# Side-chain substitutions in a minibinder against a DUF86 domain-containing protein

The target was a DUF86 domain-containing protein from a Bacteroidales bacterium, and the starting design was a helical minibinder of 64 residues.

Target sequence: MRERARDKGRLEDIVEYSNNVTMLIQGYSLEALVADKRTYYSVMKNVEIVGEAAYKLTKAFKDLHPKTPWKIIQGMRHILVHEYANIDDKELYNAAVNDIPELRNQVKGYLAETDWKQWVATPDDFVESVDDEMSKIASRMKARGYDVDEICSITGLTKDEIASL

Starting binder sequence: GFEEEVAKVDLTPPERFILRLARSRYRRRKSELSSDADKARIRRAFDFVMAELIAAYEERQAAQ

Predicted complex (target, then binder):
Amino acid sequence: MRERARDKGRLEDIVEYSNNVTMLIQGYSLEALVADKRTYYSVMKNVEIVGEAAYKLTKAFKDLHPKTPWKIIQGMRHILVHEYANIDDKELYNAAVNDIPELRNQVKGYLAETDWKQWVATPDDFVESVDDEMSKIASRMKARGYDVDEICSITGLTKDEIASL
Amino acid sequence: GFEEEVAKVDLTPPERFILRLARSRYRRRKSELSSDADKARIRRAFDFVMAELIAAYEERQAAQ
């Protein structure tokens, strides 16, 4: 299955699990959440799933929707990166209360406005052509001495991708 | 400038997609920056992308 074909389902997952977070966290202060371990771990798991779904969205989809801070959101999948280390309770609470509701609203909009048939039907050689042309432009920017951060910002390539050019 | 010029050329479908992405990224990055020098640097990067797309069009026209 093409990666683009999965973007709709990944956005639907973001909405579903964001709804779970909102229901679970309703009426909780940070202190109340930390004291209620059943709710705490339920919120944590749902936030992780939202972050994973965002991580798995195609780069092309994320680049077309820059209003959403995808790097921050997909970083939520790392909440459990150190299973035996302290989780930042404040960071989890802020994600659940602030980031998740805004993300849900944005993603609902993206689901409503996107022509999913057209998005899925994009040919493989079109995608390869876009990737090829962007890499060529990034390579020429690198040769001209543009700062790596500017190249990343405009082309959407990672620092590792630019280093290998 | 380059935005007016790039609007006049017949870009291929992949090139139109690249322009849309670069414009979106430029606007987002510009809104995050506070100094005029930093805004100018990202503007030069966006200008470079547009110039490359215009140059690709011109090469195709010269080859006809």

Much of the site lay on helices near the target's C-terminus. Binder helix 2 ran from target Phe126, Val130 and Met134 toward Ile154 and Thr155, also reaching Leu64 and Pro66. Binder helix 3 covered a hydrophobic patch formed by target Ile137, Met141, Tyr146 and Ile154, bordered by the charges of Arg140, Arg144 and Glu150.

All structures and binding effects described here were computed rather than measured. Each variant was made from, and compared with, the best design so far, called the incumbent. Substitutions always refer to the binder.

## Glu52Lys

Glu52, on binder helix 3, lay against target Ile137 and formed a salt bridge with Arg140. For the binder carrying Glu52Lys, predicted association was disfavored relative to the incumbent. The lysine still touched Ile137 but brought a positive charge close to target Arg140 and Arg144, probably replacing attraction with repulsion.

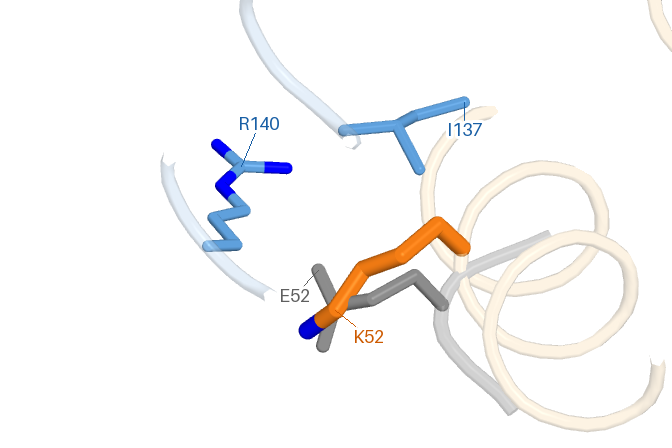
Glu52Lys is shown with the old side chain in gray, the new one in orange, and target Ile137 and Arg140 in blue. Only one of the repeated predictions is pictured each time, with dashes for its possible hydrogen bonds; the text follows the consensus of the predictions, so the two can differ.

## Phe48Trp

Phe48, on binder helix 3, sat among target Ile137, Arg140, Met141, Arg144 and Tyr146. With Phe48Trp, the binder was predicted to bind far less tightly. Of those neighbors, tryptophan kept only Met141 and Arg144, and contacts gained elsewhere did not compensate. The larger indole apparently could not settle where the phenyl ring had fitted.

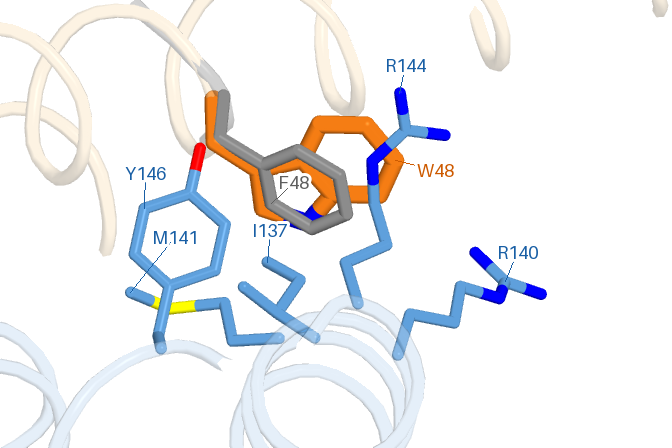
Phe48Trp is shown with target Ile137, Arg140, Met141, Arg144 and Tyr146.

## Arg41Gly

Arg41, earlier in binder helix 3, made a salt bridge with target Glu150. With Arg41Gly, the modelled complex seemed about as tightly bound, and the incumbent was retained. Glycine hardly reached Glu150, but binder Arg20 gained a hydrogen bond to target Gln118, and binder Arg25 a salt bridge to target Glu113. Either the original bridge contributed little or the new contacts offset its loss.

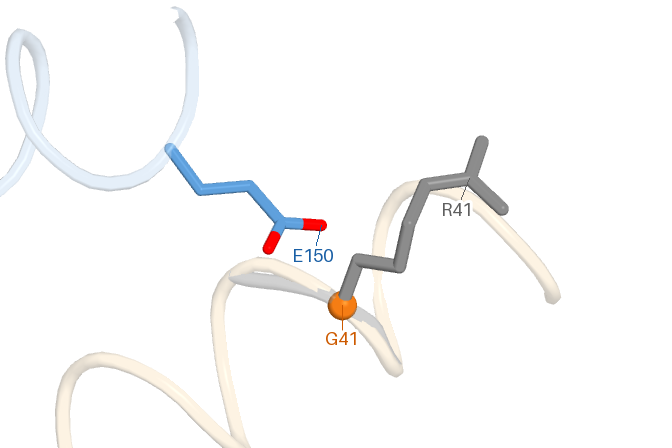
Arg41Gly is shown beside target Glu150, with the old binder superimposed on the new pose.

## Ala45Pro

The methyl group of Ala45, within binder helix 3, rested on target Tyr146 and Ile154. For the Ala45Pro variant, computed association was less favorable than for the incumbent. Proline kept these neighbors and added Glu150, while binder Arg25 and Arg29 lost packing against the target. Its ring is bulkier than a methyl and removes a helical hydrogen bond, so it may have disturbed how the binder sat.

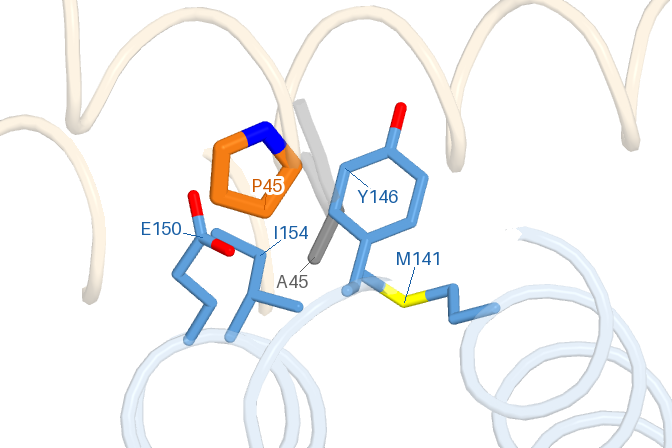
Ala45Pro is shown with target Met141, Tyr146, Glu150 and Ile154.

## Arg25Gln

Arg25, on binder helix 2, stretched along target Ile154, Thr155 and Gly156 and hydrogen-bonded to the Thr155 backbone. With Arg25Gln, the binder was expected to bind about as tightly, and the substitution was not kept. Glutamine retained only the packing against Ile154, suggesting that the longer reach and the hydrogen bond were dispensable.

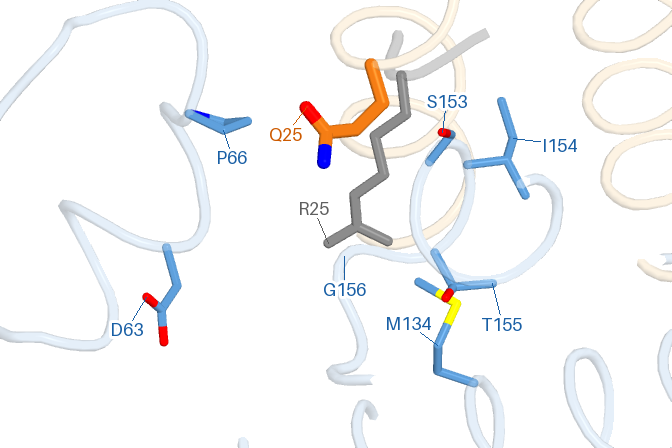
Arg25Gln is shown with nearby target residues, including Ile154, Thr155 and Gly156.

## Arg44Ala

Arg44, on binder helix 3, only grazed target Tyr146. With Arg44Ala, the predicted complex seemed about as tightly bound as the incumbent, which stayed in place. Alanine made similarly marginal contact, so the long side chain had probably supplied little.

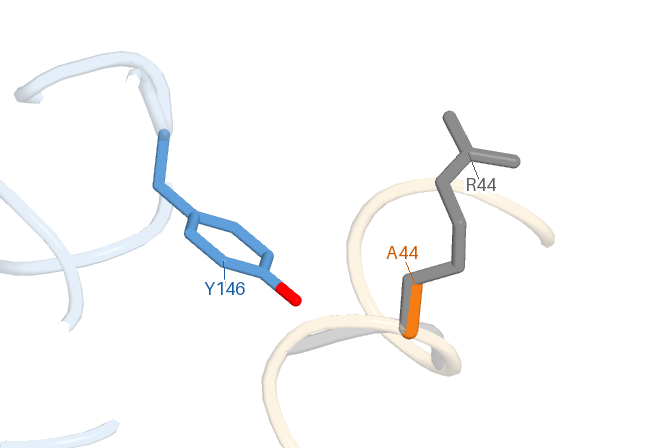
Arg44Ala is shown beside target Tyr146, with the old binder overlaid on the new pose.

## Leu53Val

Leu53, on binder helix 3, made glancing contact with target Ile137. For the binder carrying Leu53Val, association was predicted to be disfavored. Valine had no persistent target contact, and binder Val49 also lost its hold on Ile137. Leucine, which is longer and better suited to a helix, may have supported the surrounding packing.

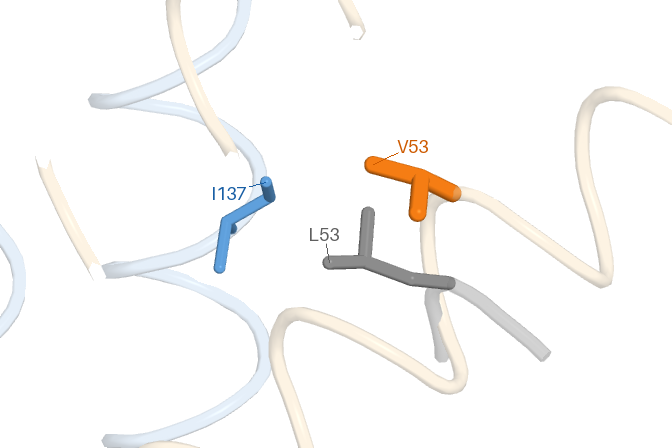
Leu53Val is shown with target Ile137.

## Phe46Leu

Phe46, on binder helix 3, lay just within reach of target Ile154. With Phe46Leu, the modelled binder appeared to bind about as tightly, leaving the incumbent unchanged. Leucine packed against Ile154, but binder Ala45 lost contact with target Tyr146, and the changes may have cancelled.

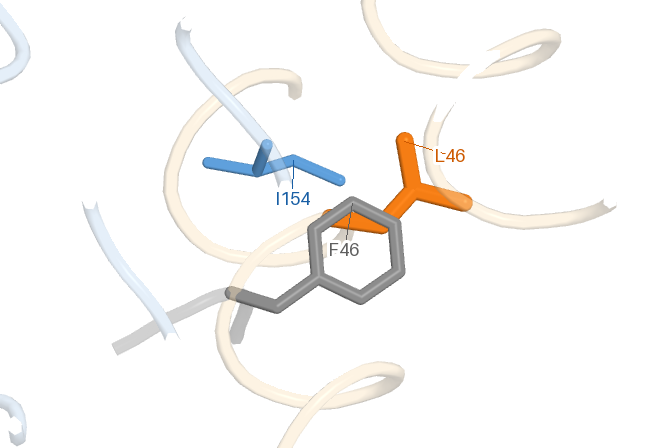
Phe46Leu is shown with target Ile154.

## Pro14Met

Pro14, near the start of binder helix 2, touched target Phe126 and Ser129. With Pro14Met, the computed complex seemed about as tightly bound, and proline was retained. Methionine extended the contact to target Val130 and Glu133, while binder Val49 lost target Ile137. The cost of ordering a flexible side chain may have absorbed any gain.

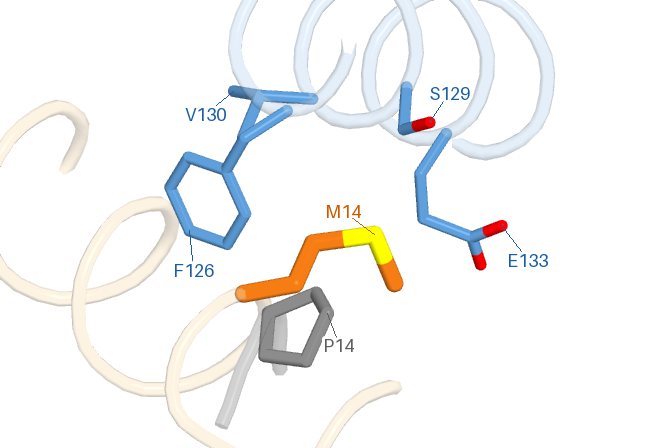
Pro14Met is shown with target Phe126, Ser129, Val130 and Glu133.

## Pro14Val

The same binder proline, resting on target Phe126 and Ser129, was next replaced by valine. For the binder carrying Pro14Val, predicted association was favored, and this variant became the incumbent. Valine kept the old neighbors and added target Val130 and Glu133 without losses elsewhere. Methionine had reached the same residues, so these contacts alone did not explain the gain. Compact valine may have covered the patch at a lower cost in side-chain freedom.

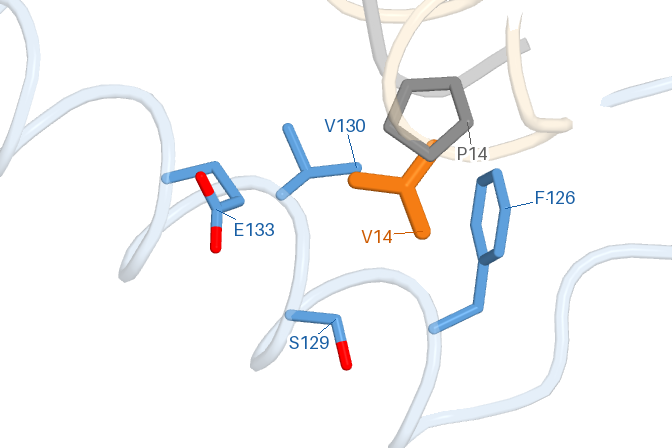
Pro14Val is shown with target Phe126, Ser129, Val130 and Glu133.

## Ala22Met

Ala22, on binder helix 2, lightly brushed target Ile154. With Ala22Met, the binder was predicted to bind less tightly than the Pro14Val incumbent. Methionine engaged target Met134, Ile154 and Thr155, but surrounding contacts rearranged, with binder Val14, Leu21 and Ala45 losing target Glu133, Met134 and Ile154, respectively. The added bulk probably acted as a wedge.

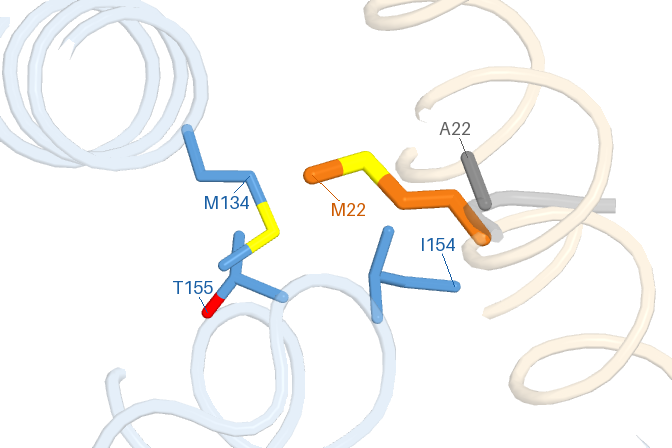
Ala22Met is shown with target Met134, Ile154 and Thr155.

## Ala22Ser

Serine added only a hydroxyl to binder Ala22, at the fringe of target Ile154. With Ala22Ser, the modelled complex seemed about as tightly bound, and alanine stayed. Serine skimmed target Met134 and Ile154, while binder helix 3 lost some packing against Ile154. A small side chain appeared tolerable here even when polar.

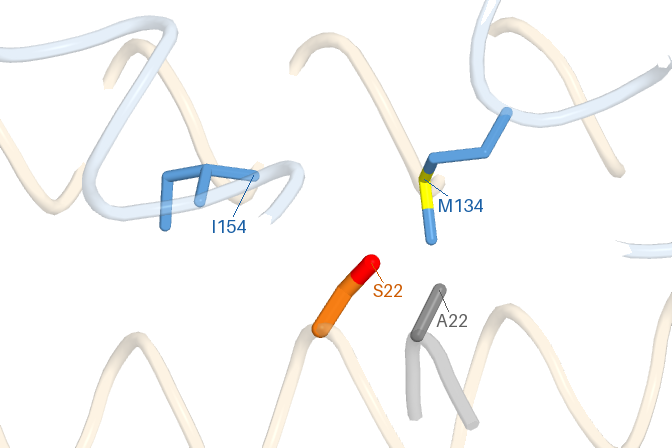
Ala22Ser is shown with target Met134 and Ile154.

## Phe48Met

Methionine replaced the ring of binder Phe48, which spanned target Ile137, Arg140, Met141, Arg144 and Tyr146. For the Phe48Met variant, computed association was disfavored relative to the incumbent. Methionine kept these neighbors except Ile137, and binder helix 2 lost some contacts. Tryptophan had also missed Ile137, suggesting that the patch required the shape of phenylalanine as well as its hydrophobicity.

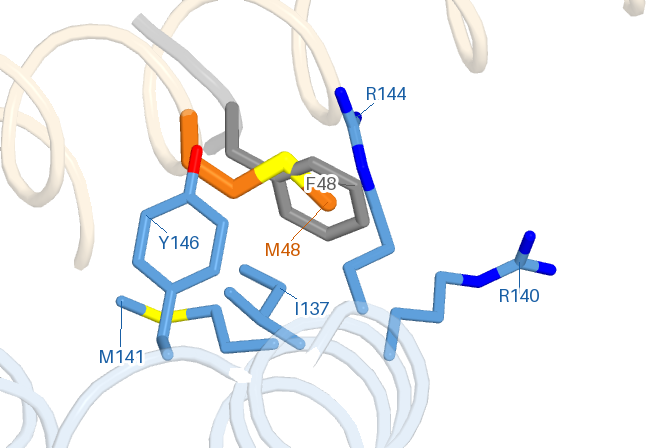
Phe48Met is shown with target Ile137, Arg140, Met141, Arg144 and Tyr146.

## Phe17Thr

In the incumbent, Phe17 of binder helix 2 lay against target Phe126 and Val130. With Phe17Thr, the binder was predicted to bind more tightly, making Pro14Val/Phe17Thr the incumbent. Threonine touched only Val130, and binder Leu21 lost target Met134, so the contacts did not account for the improvement. Possibly the smaller side chain let the helix settle with less strain.

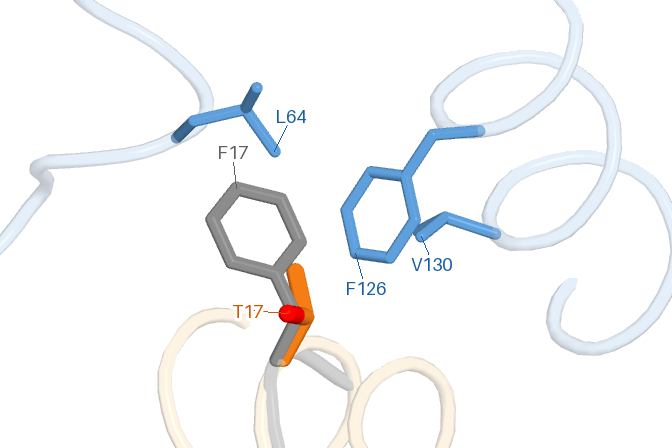
Phe17Thr is shown with target Leu64, Phe126 and Val130, the old binder being superimposed on the new pose.

## Leu21Lys

Leu21, on binder helix 2, now rested on target Pro66. With Leu21Lys, the predicted complex seemed more loosely bound. Lysine left Pro66 and formed a salt bridge with target Glu113. Charged groups must shed water to pair, and this bridge probably did not repay the lost hydrophobic contact.

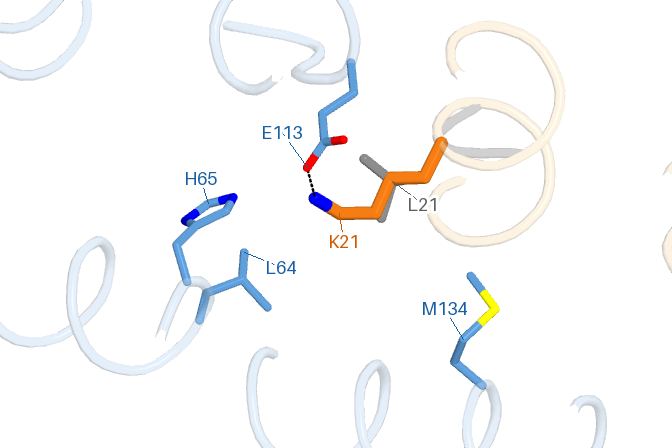
Leu21Lys is shown with target Leu64, His65, Glu113 and Met134, the old binder being overlaid on the new pose.

## Arg25Gly

This substitution removed the side chain of binder Arg25, which lay along target Ile154, Thr155 and Gly156. For the binder carrying Arg25Gly, modelled association was less favorable than for the incumbent. Glycine made only faint contact with target Ser153, and binder Ala45 lost target Ile154. Since glutamine had been tolerated, the position probably needed a side chain that reached Ile154, or one that stabilized the helix better than glycine.

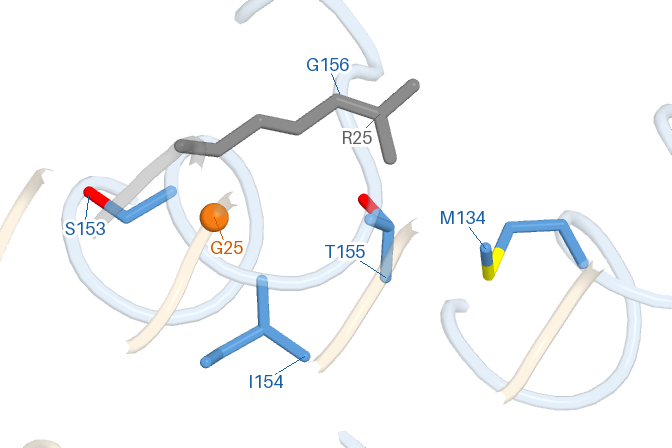
Arg25Gly is shown with target Met134, Ser153, Ile154, Thr155 and Gly156.

## Ala45Met

Binder Ala45 still sat against target Tyr146 and Ile154. With Ala45Met, the binder was expected to bind less tightly. Methionine kept those contacts and added target Met141, Glu150 and Ile151, so lost packing was not an evident cause. Together with the proline result, this suggested a close approach that left little room beyond a methyl group.

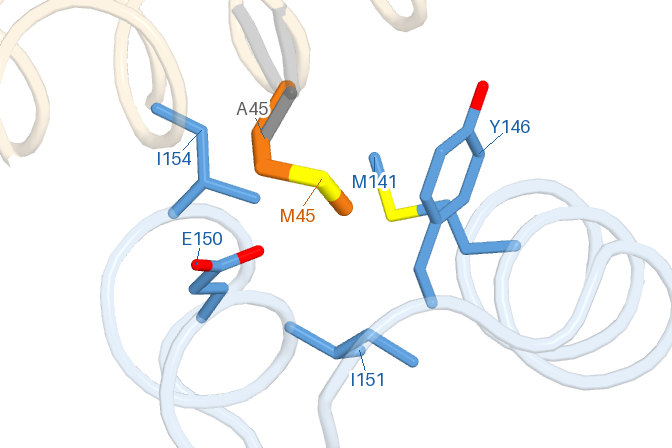
Ala45Met is shown with target Met141, Tyr146, Glu150, Ile151 and Ile154, the old binder being superimposed on the new pose.

## Glu52Gln

Glutamine removed the charge of binder Glu52, which touched target Ile137 and paired with Arg140. With Glu52Gln, the computed complex seemed about as tightly bound, and glutamate was retained. Glutamine kept Ile137 and hydrogen-bonded to Arg140, while binder Arg20 gained a salt bridge with target Glu113. A neutral partner for Arg140 apparently sufficed, supporting repulsion as the explanation for the lysine result.

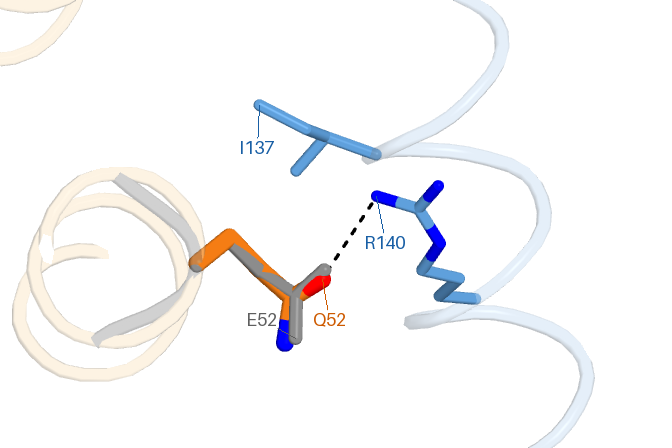
Glu52Gln is shown beside target Ile137 and Arg140, with the old binder overlaid on the new pose.

## Ala7Gly

Ala7, on binder helix 1, had no lasting contact with the target. For the binder carrying Ala7Gly, predicted association was on par with the incumbent, which was kept. Glycine made no such contact either, as expected for a position outside the interface.

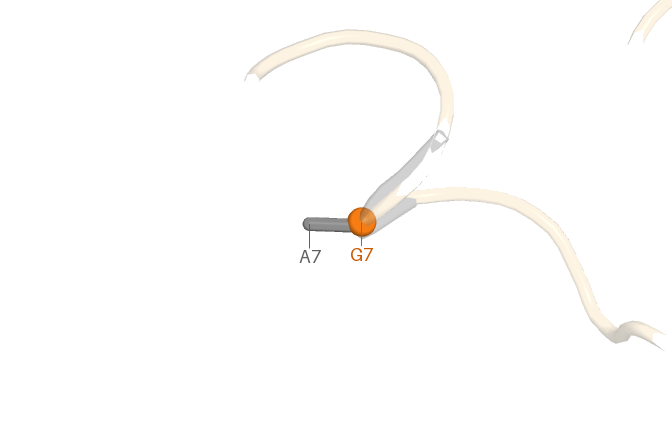
Ala7Gly is shown with the old binder superimposed on the new pose and no target residue near enough to draw.

## The final design

The best design overall was Pro14Val/Phe17Thr. Its predicted binding was far better than that of the starting design, and its interface was modelled with confidence.

Final binder sequence: GFEEEVAKVDLTPVERTILRLARSRYRRRKSELSSDADKARIRRAFDFVMAELIAAYEERQAAQ

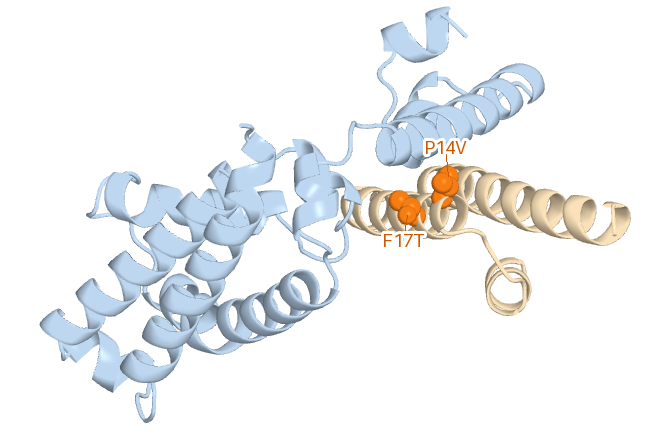
The final complex is shown with the target in pale blue, the binder in pale orange, and the substituted side chains Val14 and Thr17 as orange spheres.

## What this target wants from a binder

On binder helix 3, the predictions favored a close fit to the target's hydrophobic patch: phenylalanine at 48, alanine at 45, and leucine over valine at 53. Position 52 suited glutamate or glutamine opposite target Arg140, whereas Arg41 and Arg44 could each be replaced with little effect.

On binder helix 2, they favored compact side chains near target Val130, namely valine at 14 and threonine at 17. They also favored leucine over lysine at 21, a small residue at 22, and arginine or glutamine at 25 to reach target Ile154.

The predictions argued against added bulk at binder positions 22 and 45, proline at 45, glycine at 25, lysine at 21 or 52, and methionine or especially tryptophan at 48. Touching more of the target was an unreliable guide to predicted binding, which seemed to depend more on matching each side chain to the space available.